Substitutions in a minibinder against a DUF3151 protein

The target is a DUF3151 domain-containing protein from Actinomycetota.

Target sequence: MSNVTFNADGPPNIVLPDPPADLIAALTKALAQPQTHAAVAKVVRQFPEMPLSWATLGELVESQALDDQSKVEAYAYFRIGYHRGLDALRQNGWKGSGYVRWTHPSNTGFLRSLDGLRRMAEAIGENQESIRCADFLQMLDP

Starting binder sequence: SRRRRRELLARLRAAKERFRRAEAAYEREARENGGDDVDTSVALEYHNAQLNFVIEKRFLENYLRQ

The predicted pose of the binder on its target:
């Protein structure tokens, strides 16, 4: 027998699962290495399904210099992290609506990927995609 | 410009301070829990603060090389 709970609180707040402790530790160790890009890329290889991996690599590449190669590379990493985050959202009850807020640390891999995609879309001249990303961020966490 | 340099320096100072606090919090919890049993939210803040500090250092370094 099912119980129907009436809920008038508006769209749900989605909280993604915590990243694995091993991922977080590996990223911390990698960021301390002199060959930081290579060390972080190895962590991404180990956890390619996690938005946090791709967001970290994307932000690292973005910080190097804003030449065309770095912009395109960072754009690609943020694009991947964004799509991994969408997969995770759908697996956790997101149906194209619902809040995904910065105040929940487990959401920040996806949110940083989407925000990075917003920045890099503008940087490579994809202005409509940048606007879409900005609007999406606002919808997720008003 | 001088305004941009001041902005980058202020950001770096804030990033360094956030990183020091997050590192201290992580180390305290690791010490109390015998190593690898640190709460995820504390570990994530340490990672996020470290990354932000690395990035802000690079932003300032890149600006100063221009």
């Amino acid at each position: 027998m099912s119980n129907v709970t009436f809920n008038a609180d508006g769209p749900p707040n989605i909280v993604l699962p915590d990243p694995p402790a091993d991922l977080i530790a590996a990223l911390t160790k990698a960021l301390a290495q002199p060959q930081t890009h290579a060390a972080v890329a190895k962590v991404v290889r180990q956890f390619p399904e996690m938005p946090l991996s791709w967001a970290t690599l994307g932000e690292l590449v973005e910080s190097q210099a804003l030449d065309d190669q770095s912009k395109v590379e960072a754009y690609a990493y943020f694009r991947i992290g964004y799509h991994r985050g969408l997969d995770a959202l759908r697996q956790n009850g997101w149906k194209g609506s619902g809040y995904v807020r910065w105040t929940h640390p487990s959401n920040t891999g996806f949110l940083r990927s989407l925000d990075g995609l917003r920045r890099m879309a503008e940087a490579i001249g994809e202005n409509q995609e940048s606007i879409r990303c900005a609007d999406f961020l606002q919808m997720l966490d008003p | 410009s001088r305004r941009r340099r001041r902005e980058l320096l202020a950001r770096l100072r804030a990033a360094k301070e956030r990183f020091r606090r997050a590192e201290a919090a992580y180390e305290r919890e690791a010490r109390e829990n015998g190593g690898d049993d640190v709460d995820t939210s504390v570990a994530l803040e340490y990672h996020n603060a470290q990354l932000n500090f690395v990035i802000e250092k690079r932003f300032l370094e890149n600006y100063l090389r221009q």

All structures and changes in binding here are predictions from a computer model, not measurements.

1. What happens when the binder takes Thr40→Tyr, Gln50→Tyr and Arg58→Tyr? The mutant scores far below the starting design, which remains the baseline. Originally, Thr40 rests on the target's Asp18, Gln50 hydrogen-bonds to the backbone of its Thr28, and Arg58 lies against its Leu60 and Ser63. With three tyrosines, the model cannot place the binder reliably. The rings may be too bulky, but none can be singled out.

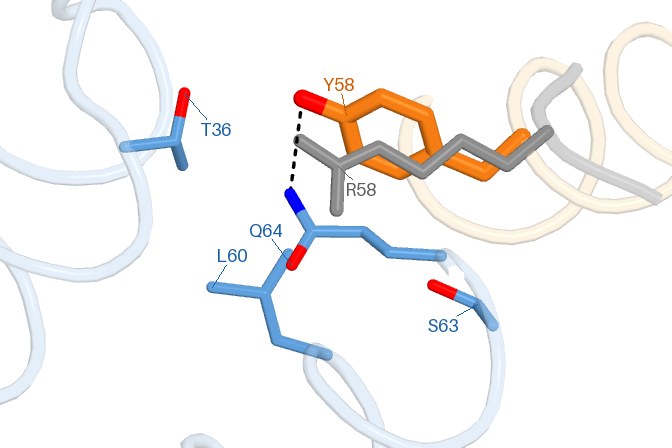
Arg58→Tyr near the target's Leu60, Ser63 and Gln64, with the old side chain gray, the new one orange and target residues blue. Only one of the repeated predictions is pictured each time, with dashes for its possible hydrogen bonds; a bond that most other predictions lack is treated as absent in the text.

2. How do Arg18→Val and Ala43→Tyr fare? They are expected to hurt badly and are dropped. The binder's Arg18, on its first helix, has no lasting target contact, while Ala43, on the second, sits against the target's Ile24. No dependable binding arrangement emerges, plausibly because tyrosine needs much more room than alanine.

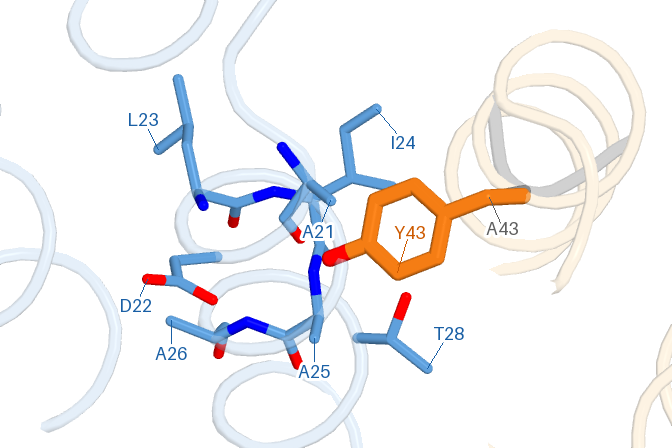
Ala43→Tyr near the target's Ile24, with the mutant laid onto the earlier design's pose.

3. What about Arg18→Gln, Leu44→Ala and Leu51→Val? This mutant scores far below the baseline. Leu44 covers the target's Pro19, Ile24 and Pro105, whereas alanine only grazes the last two. Val51 keeps the target's Leu31 and meets Arg112, but gives up Thr56 and Glu59. Binder position 18 stays out of contact. Lost hydrophobic packing probably outweighs a new hydrogen bond from the binder's His47 to the target's Arg112.

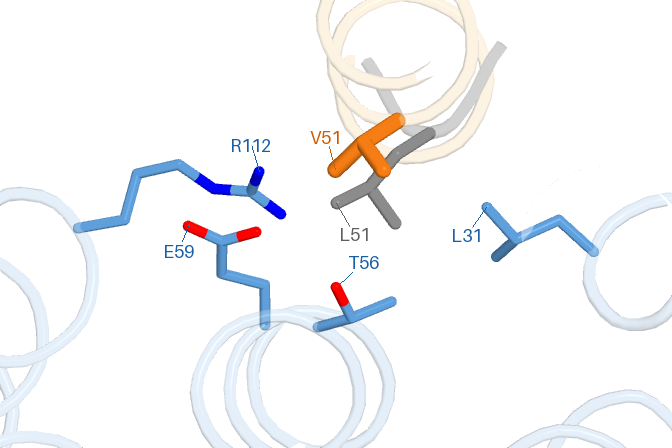
Leu51→Val among the target's Leu31, Thr56, Glu59 and Arg112.

4. Where do Thr40→Trp and His47→Thr leave the design? It scores below the baseline, which stands. Trp40 hydrogen-bonds to the target's Asp18 and spreads onto Pro19, Ile24, Pro105 and Ser106. Thr47 exchanges histidine's hydrogen bond to the target's Thr56 for bonds to Thr28 and the Ile24 backbone, while the binder's Gln50 stops packing against Thr28. The interface gains contacts overall, so they do not readily explain the decline.

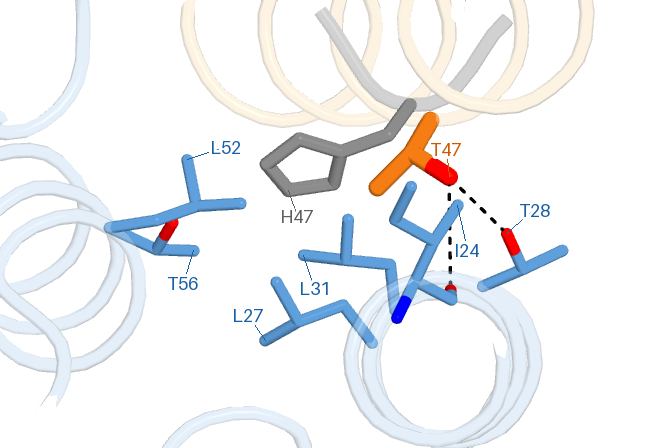
His47→Thr near the target's Ile24, Leu27, Thr28 and Thr56.

5. What comes of Arg58→Asn with Asn62→Arg? The pair scores far above the baseline and replaces it. Where Arg58 packed against the target's Leu60 and Ser63, Asn58 hydrogen-bonds to Ser63 and touches Gln64. Asn62 bonded to the target backbone at Ser63 and Gln64; Arg62 bonds to it at Glu62 and Ser63 and also lies along Ala65 and Leu66. Arginine seems well suited to this helix end, where backbone carbonyls tend to be exposed, though either substitution could drive the gain.

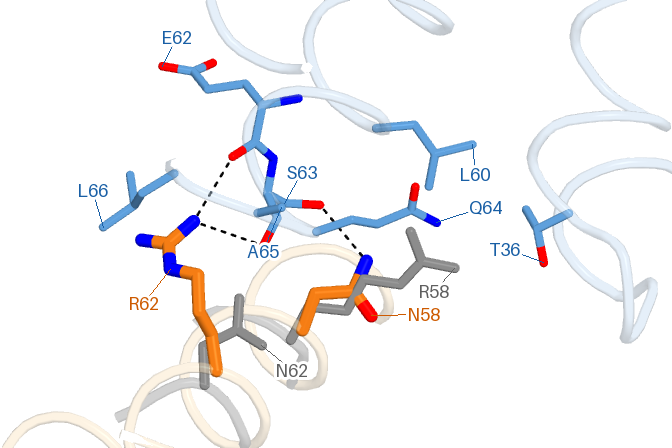
Asn62→Arg and Arg58→Asn beside the target's Glu62 to Leu66.

6. How does the new baseline respond to Tyr46→Asn, His47→Leu and Asn58→Ser? The combination is expected to hurt and is set aside. Asn46 scarcely reaches the target's Thr28, which the tyrosine covered. Leu47 loses the bond to the target's Thr56 but nestles against Ile24, Leu27 and Leu52. Ser58 stays near the target's Ser63 without bonding to it, and the binder's Arg62 slips off Ala65. Any of these losses could matter.

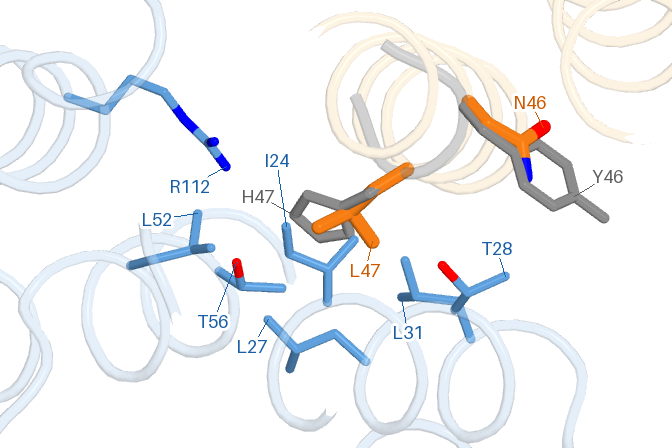
His47→Leu and Tyr46→Asn near the target's Ile24, Leu27, Thr28 and Leu52.

7. What is the effect of Ala43→Val, Tyr46→Asp and Arg62→Ile? The mutant scores far below the baseline. Val43 meets the target's Ile24 more fully than alanine does, but Asp46 all but loses Thr28. Ile62 still touches the target's Ala65 and Leu66, yet its side chain cannot donate arginine's hydrogen bonds, suggesting that packing alone is not enough there.

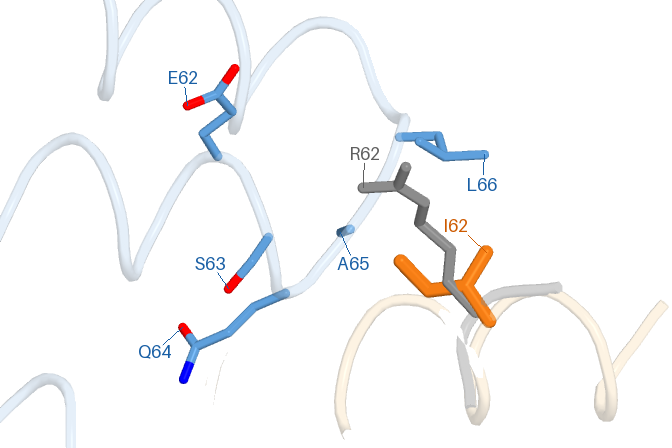
Arg62→Ile beside the target's Glu62, Ser63, Ala65 and Leu66.

8. And Gln50→Leu with Ile55→Gly? The score is about level, so the baseline stays. Leu50 keeps glutamine's packing on the target's Thr28 and Leu31 without the backbone hydrogen bond. Gly55 gives up the target's Glu59 and nearly all of Ser63, and the binder's Arg62 loses its bond to Glu62. These contacts may be dispensable, or one substitution may offset the other.

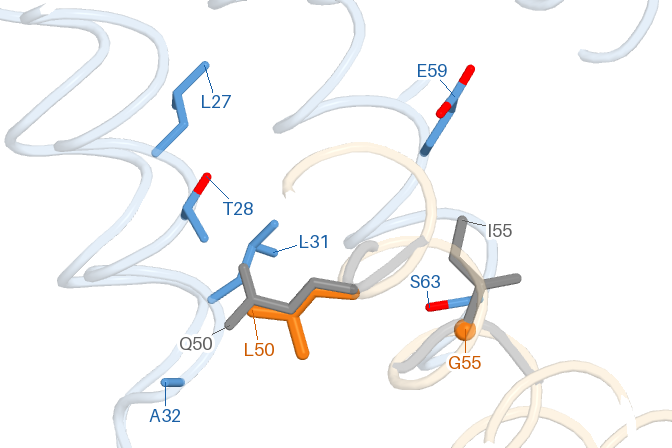
Gln50→Leu and Ile55→Gly near the target's Thr28, Leu31, Glu59 and Ser63.

9. What do Leu51→Tyr, Val54→Ile and Phe59→Asp do together? They are expected to hurt considerably and are discarded. Tyr51 leaves the target's Leu31 and Thr56 for Arg112 and a hydrogen bond to Glu59. Ile54 gains a firmer contact with the target's Leu31, but Asp59 retains little of phenylalanine's contact with Ser63 and adds negative charge near an acidic stretch. The binder's His47 switches its bond from the target's Thr56 to Arg112, and Asn58 and Arg62 lose contacts too, hinting at a shifted helix.

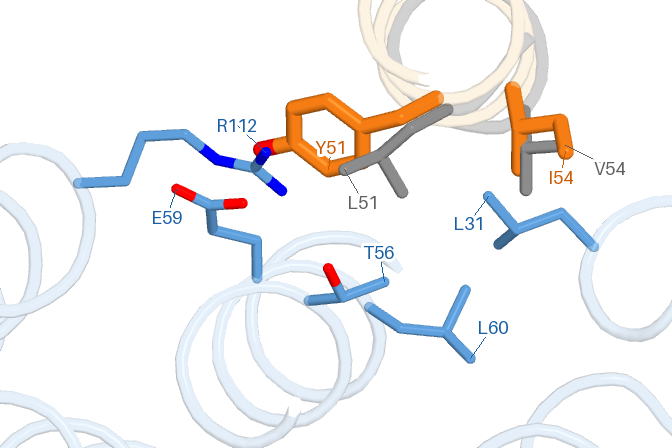
Leu51→Tyr and Val54→Ile near the target's Leu31, Thr56, Glu59 and Arg112.

10. How do Glu23→Val, Ala25→Ile and His47→Leu compare? This mutant scores above the baseline and takes its place. Binder positions 23 and 25, on the first helix, make no sustained target contact before or after. Leu47 trades histidine's bond to the target's Thr56 for packing on Ile24, while keeping Leu27. A nonpolar side chain plausibly suits that patch, and mutant 6 may have suffered from its other substitutions. Still, the first-helix changes could contribute indirectly.

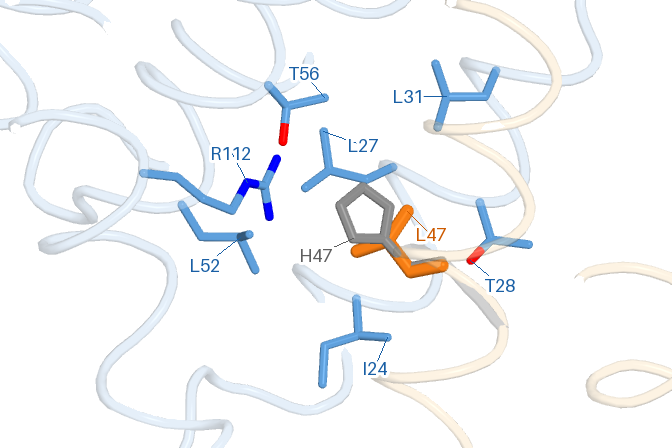
His47→Leu near the target's Ile24, Leu27 and Thr56.

11. What follows from Asn58→Ser and Arg62→Ala? The result scores far below the baseline. Ser58 touches the target's Ser63 but no longer bonds to it. Ala62 loses both backbone bonds along with the packing on the target's Ala65 and Leu66. The drop supports the view that this end of the binder is an anchor.

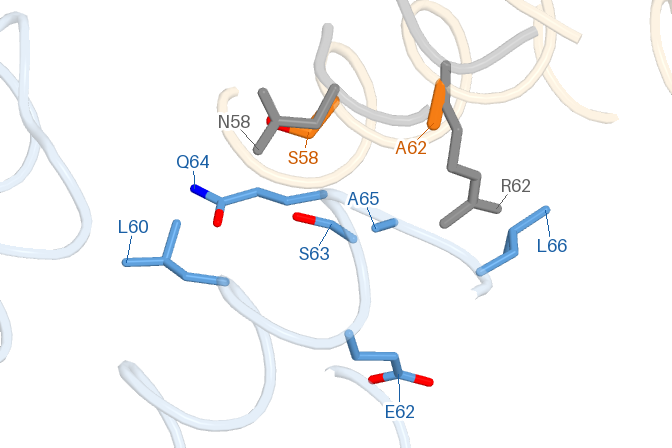
Arg62→Ala and Asn58→Ser beside the target's Glu62 to Leu66.

12. What if the substitutions are Phe59→His and Arg62→Lys? The score is essentially unchanged, and the baseline is kept. His59 rests on the target's Ser63 as phenylalanine does. Lys62 bonds to the target backbone at Ser63 and Ala65 and still touches Leu66, though the binder's Arg65 loses its backbone bond to Gln64. Another long, positive side chain apparently does much of arginine's job.

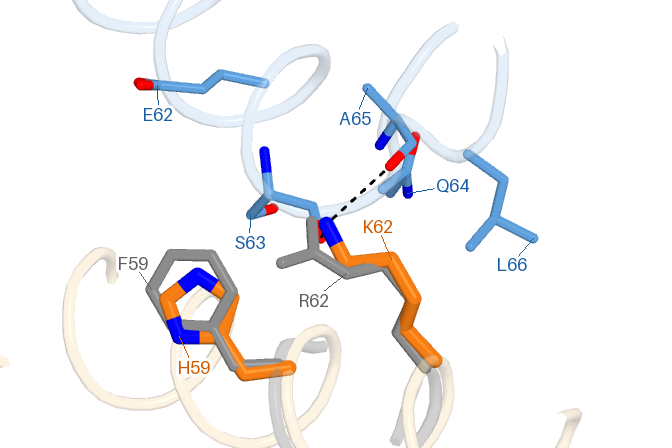
Arg62→Lys and Phe59→His beside the target's Ser63, Ala65 and Leu66.

13. Where does a mutant with Arg11→Glu, Arg18→Glu and Glu45→His land? It scores about even with the baseline and is not adopted. None of these binder positions holds a target contact with either side chain, which may be why the charge changes matter little. Elsewhere, the binder's Asn48 moves its bond from the target's Arg112 to Thr108, Asn52 picks up Arg112, and Arg62 loses its bond to Ser63.

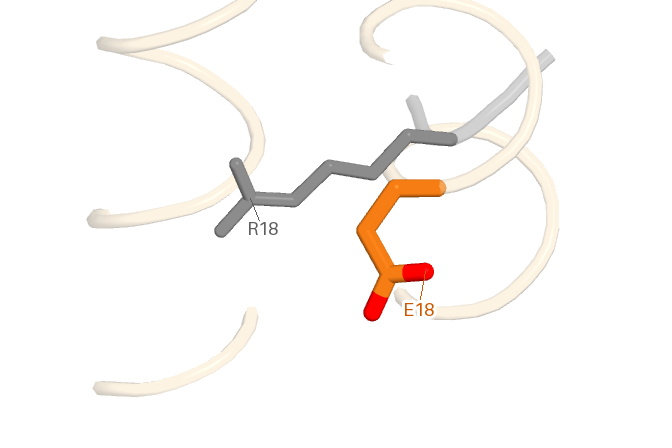
Arg18→Glu, with no target residue near enough to be drawn.

14. How does the binder take Leu47→Lys and Leu51→Phe? The pair is expected to hurt severely and is dropped. In the baseline, these leucines cover the target's Ile24, Leu27, Leu31 and Thr56; for the mutant, no trustworthy complex is predicted. Burying a charge against that largely nonpolar surface is probably costly, and the larger ring may add crowding.

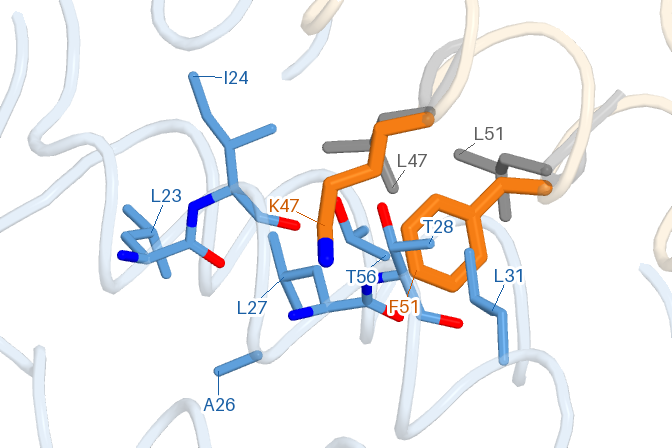
Leu51→Phe and Leu47→Lys near the target's Ile24, Leu27, Leu31 and Thr56, with the mutant laid onto the earlier design's pose.

15. What results from Leu44→Tyr, Leu47→Gln and Leu51→Phe? The mutant scores below the baseline. Gln47 retains the target's Ile24 and Leu27, and Phe51 keeps Leu31 and Thr56 while adding Glu59, so the ring can be accommodated and lysine looks the likelier problem in mutant 14. Tyr44 leaves the target's Pro105 for Asp18, which the binder's Thr40 no longer touches. Lost bonds from the binder's Asn48 to Arg112 and Arg62 to Ser63 may also count.

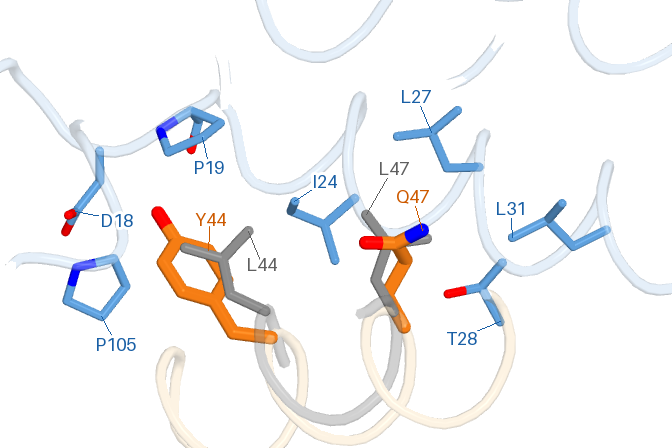
Leu44→Tyr and Leu47→Gln near the target's Asp18, Pro19, Ile24, Leu27 and Pro105.

16. What about Val54→Phe, Phe59→Leu and Arg65→Val? They are expected to hurt, so the baseline holds. Phe54 reaches the target's Thr36 and Leu60, where valine only brushed Leu31 and Leu60. However, Leu59 hardly meets the target's Ser63, Val65 loses arginine's bond to the Gln64 backbone, and the binder's Ile55 comes off Glu59. The new packing apparently cannot make up for these losses.

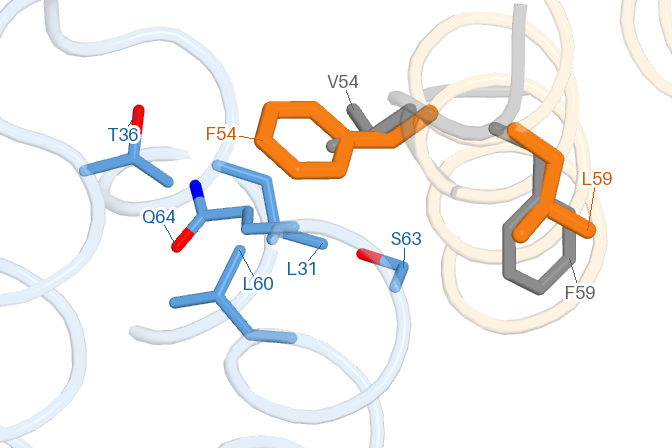
Val54→Phe and Phe59→Leu near the target's Thr36, Leu60 and Ser63.

The best design overall is mutant 10, which carries Glu23→Val, Ala25→Ile, His47→Leu, Arg58→Asn and Asn62→Arg. It scores far above the start, with a confidently predicted interface.

Final binder sequence: SRRRRRELLARLRAAKERFRRAVAIYEREARENGGDDVDTSVALEYLNAQLNFVIEKNFLERYLRQ

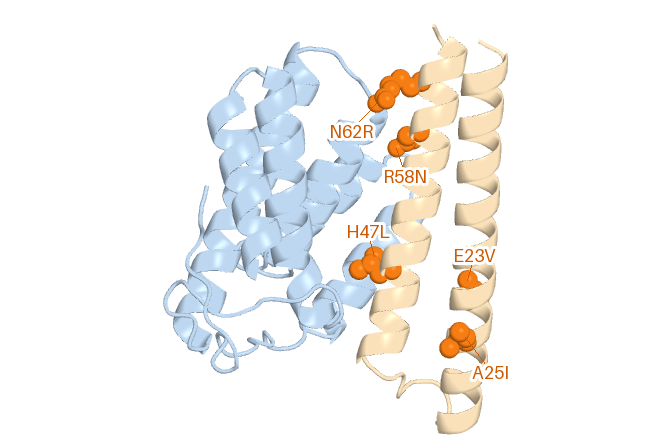
The final complex, with the target pale blue, the binder pale orange and side chains that differ from the start as orange spheres.

The predictions favor a binder whose second helix grips this target in two ways. Leucines at binder positions 44, 47 and 51 cover the mostly nonpolar surface of the target's Pro19, Ile24, Leu27, Leu31, Thr56 and Pro105. Beside them, the binder's Tyr46 rests on Thr28 and its Asn48 bonds to Arg112. Farther along, the target's Glu62 to Leu66 favors hydrogen-bonding partners: asparagine at binder position 58 and a long, positive arginine or lysine at 62, with a ring at 59 against Ser63.

The predictions disfavor shrinking Leu44, Tyr46 or Leu51, putting a charge at 47, losing the hydrogen bonds at 58 and 62, and adding large aromatics at 40, 43, 44, 50, 51, 54 or 58. Because every mutant combines substitutions, these preferences are inferences about individual positions.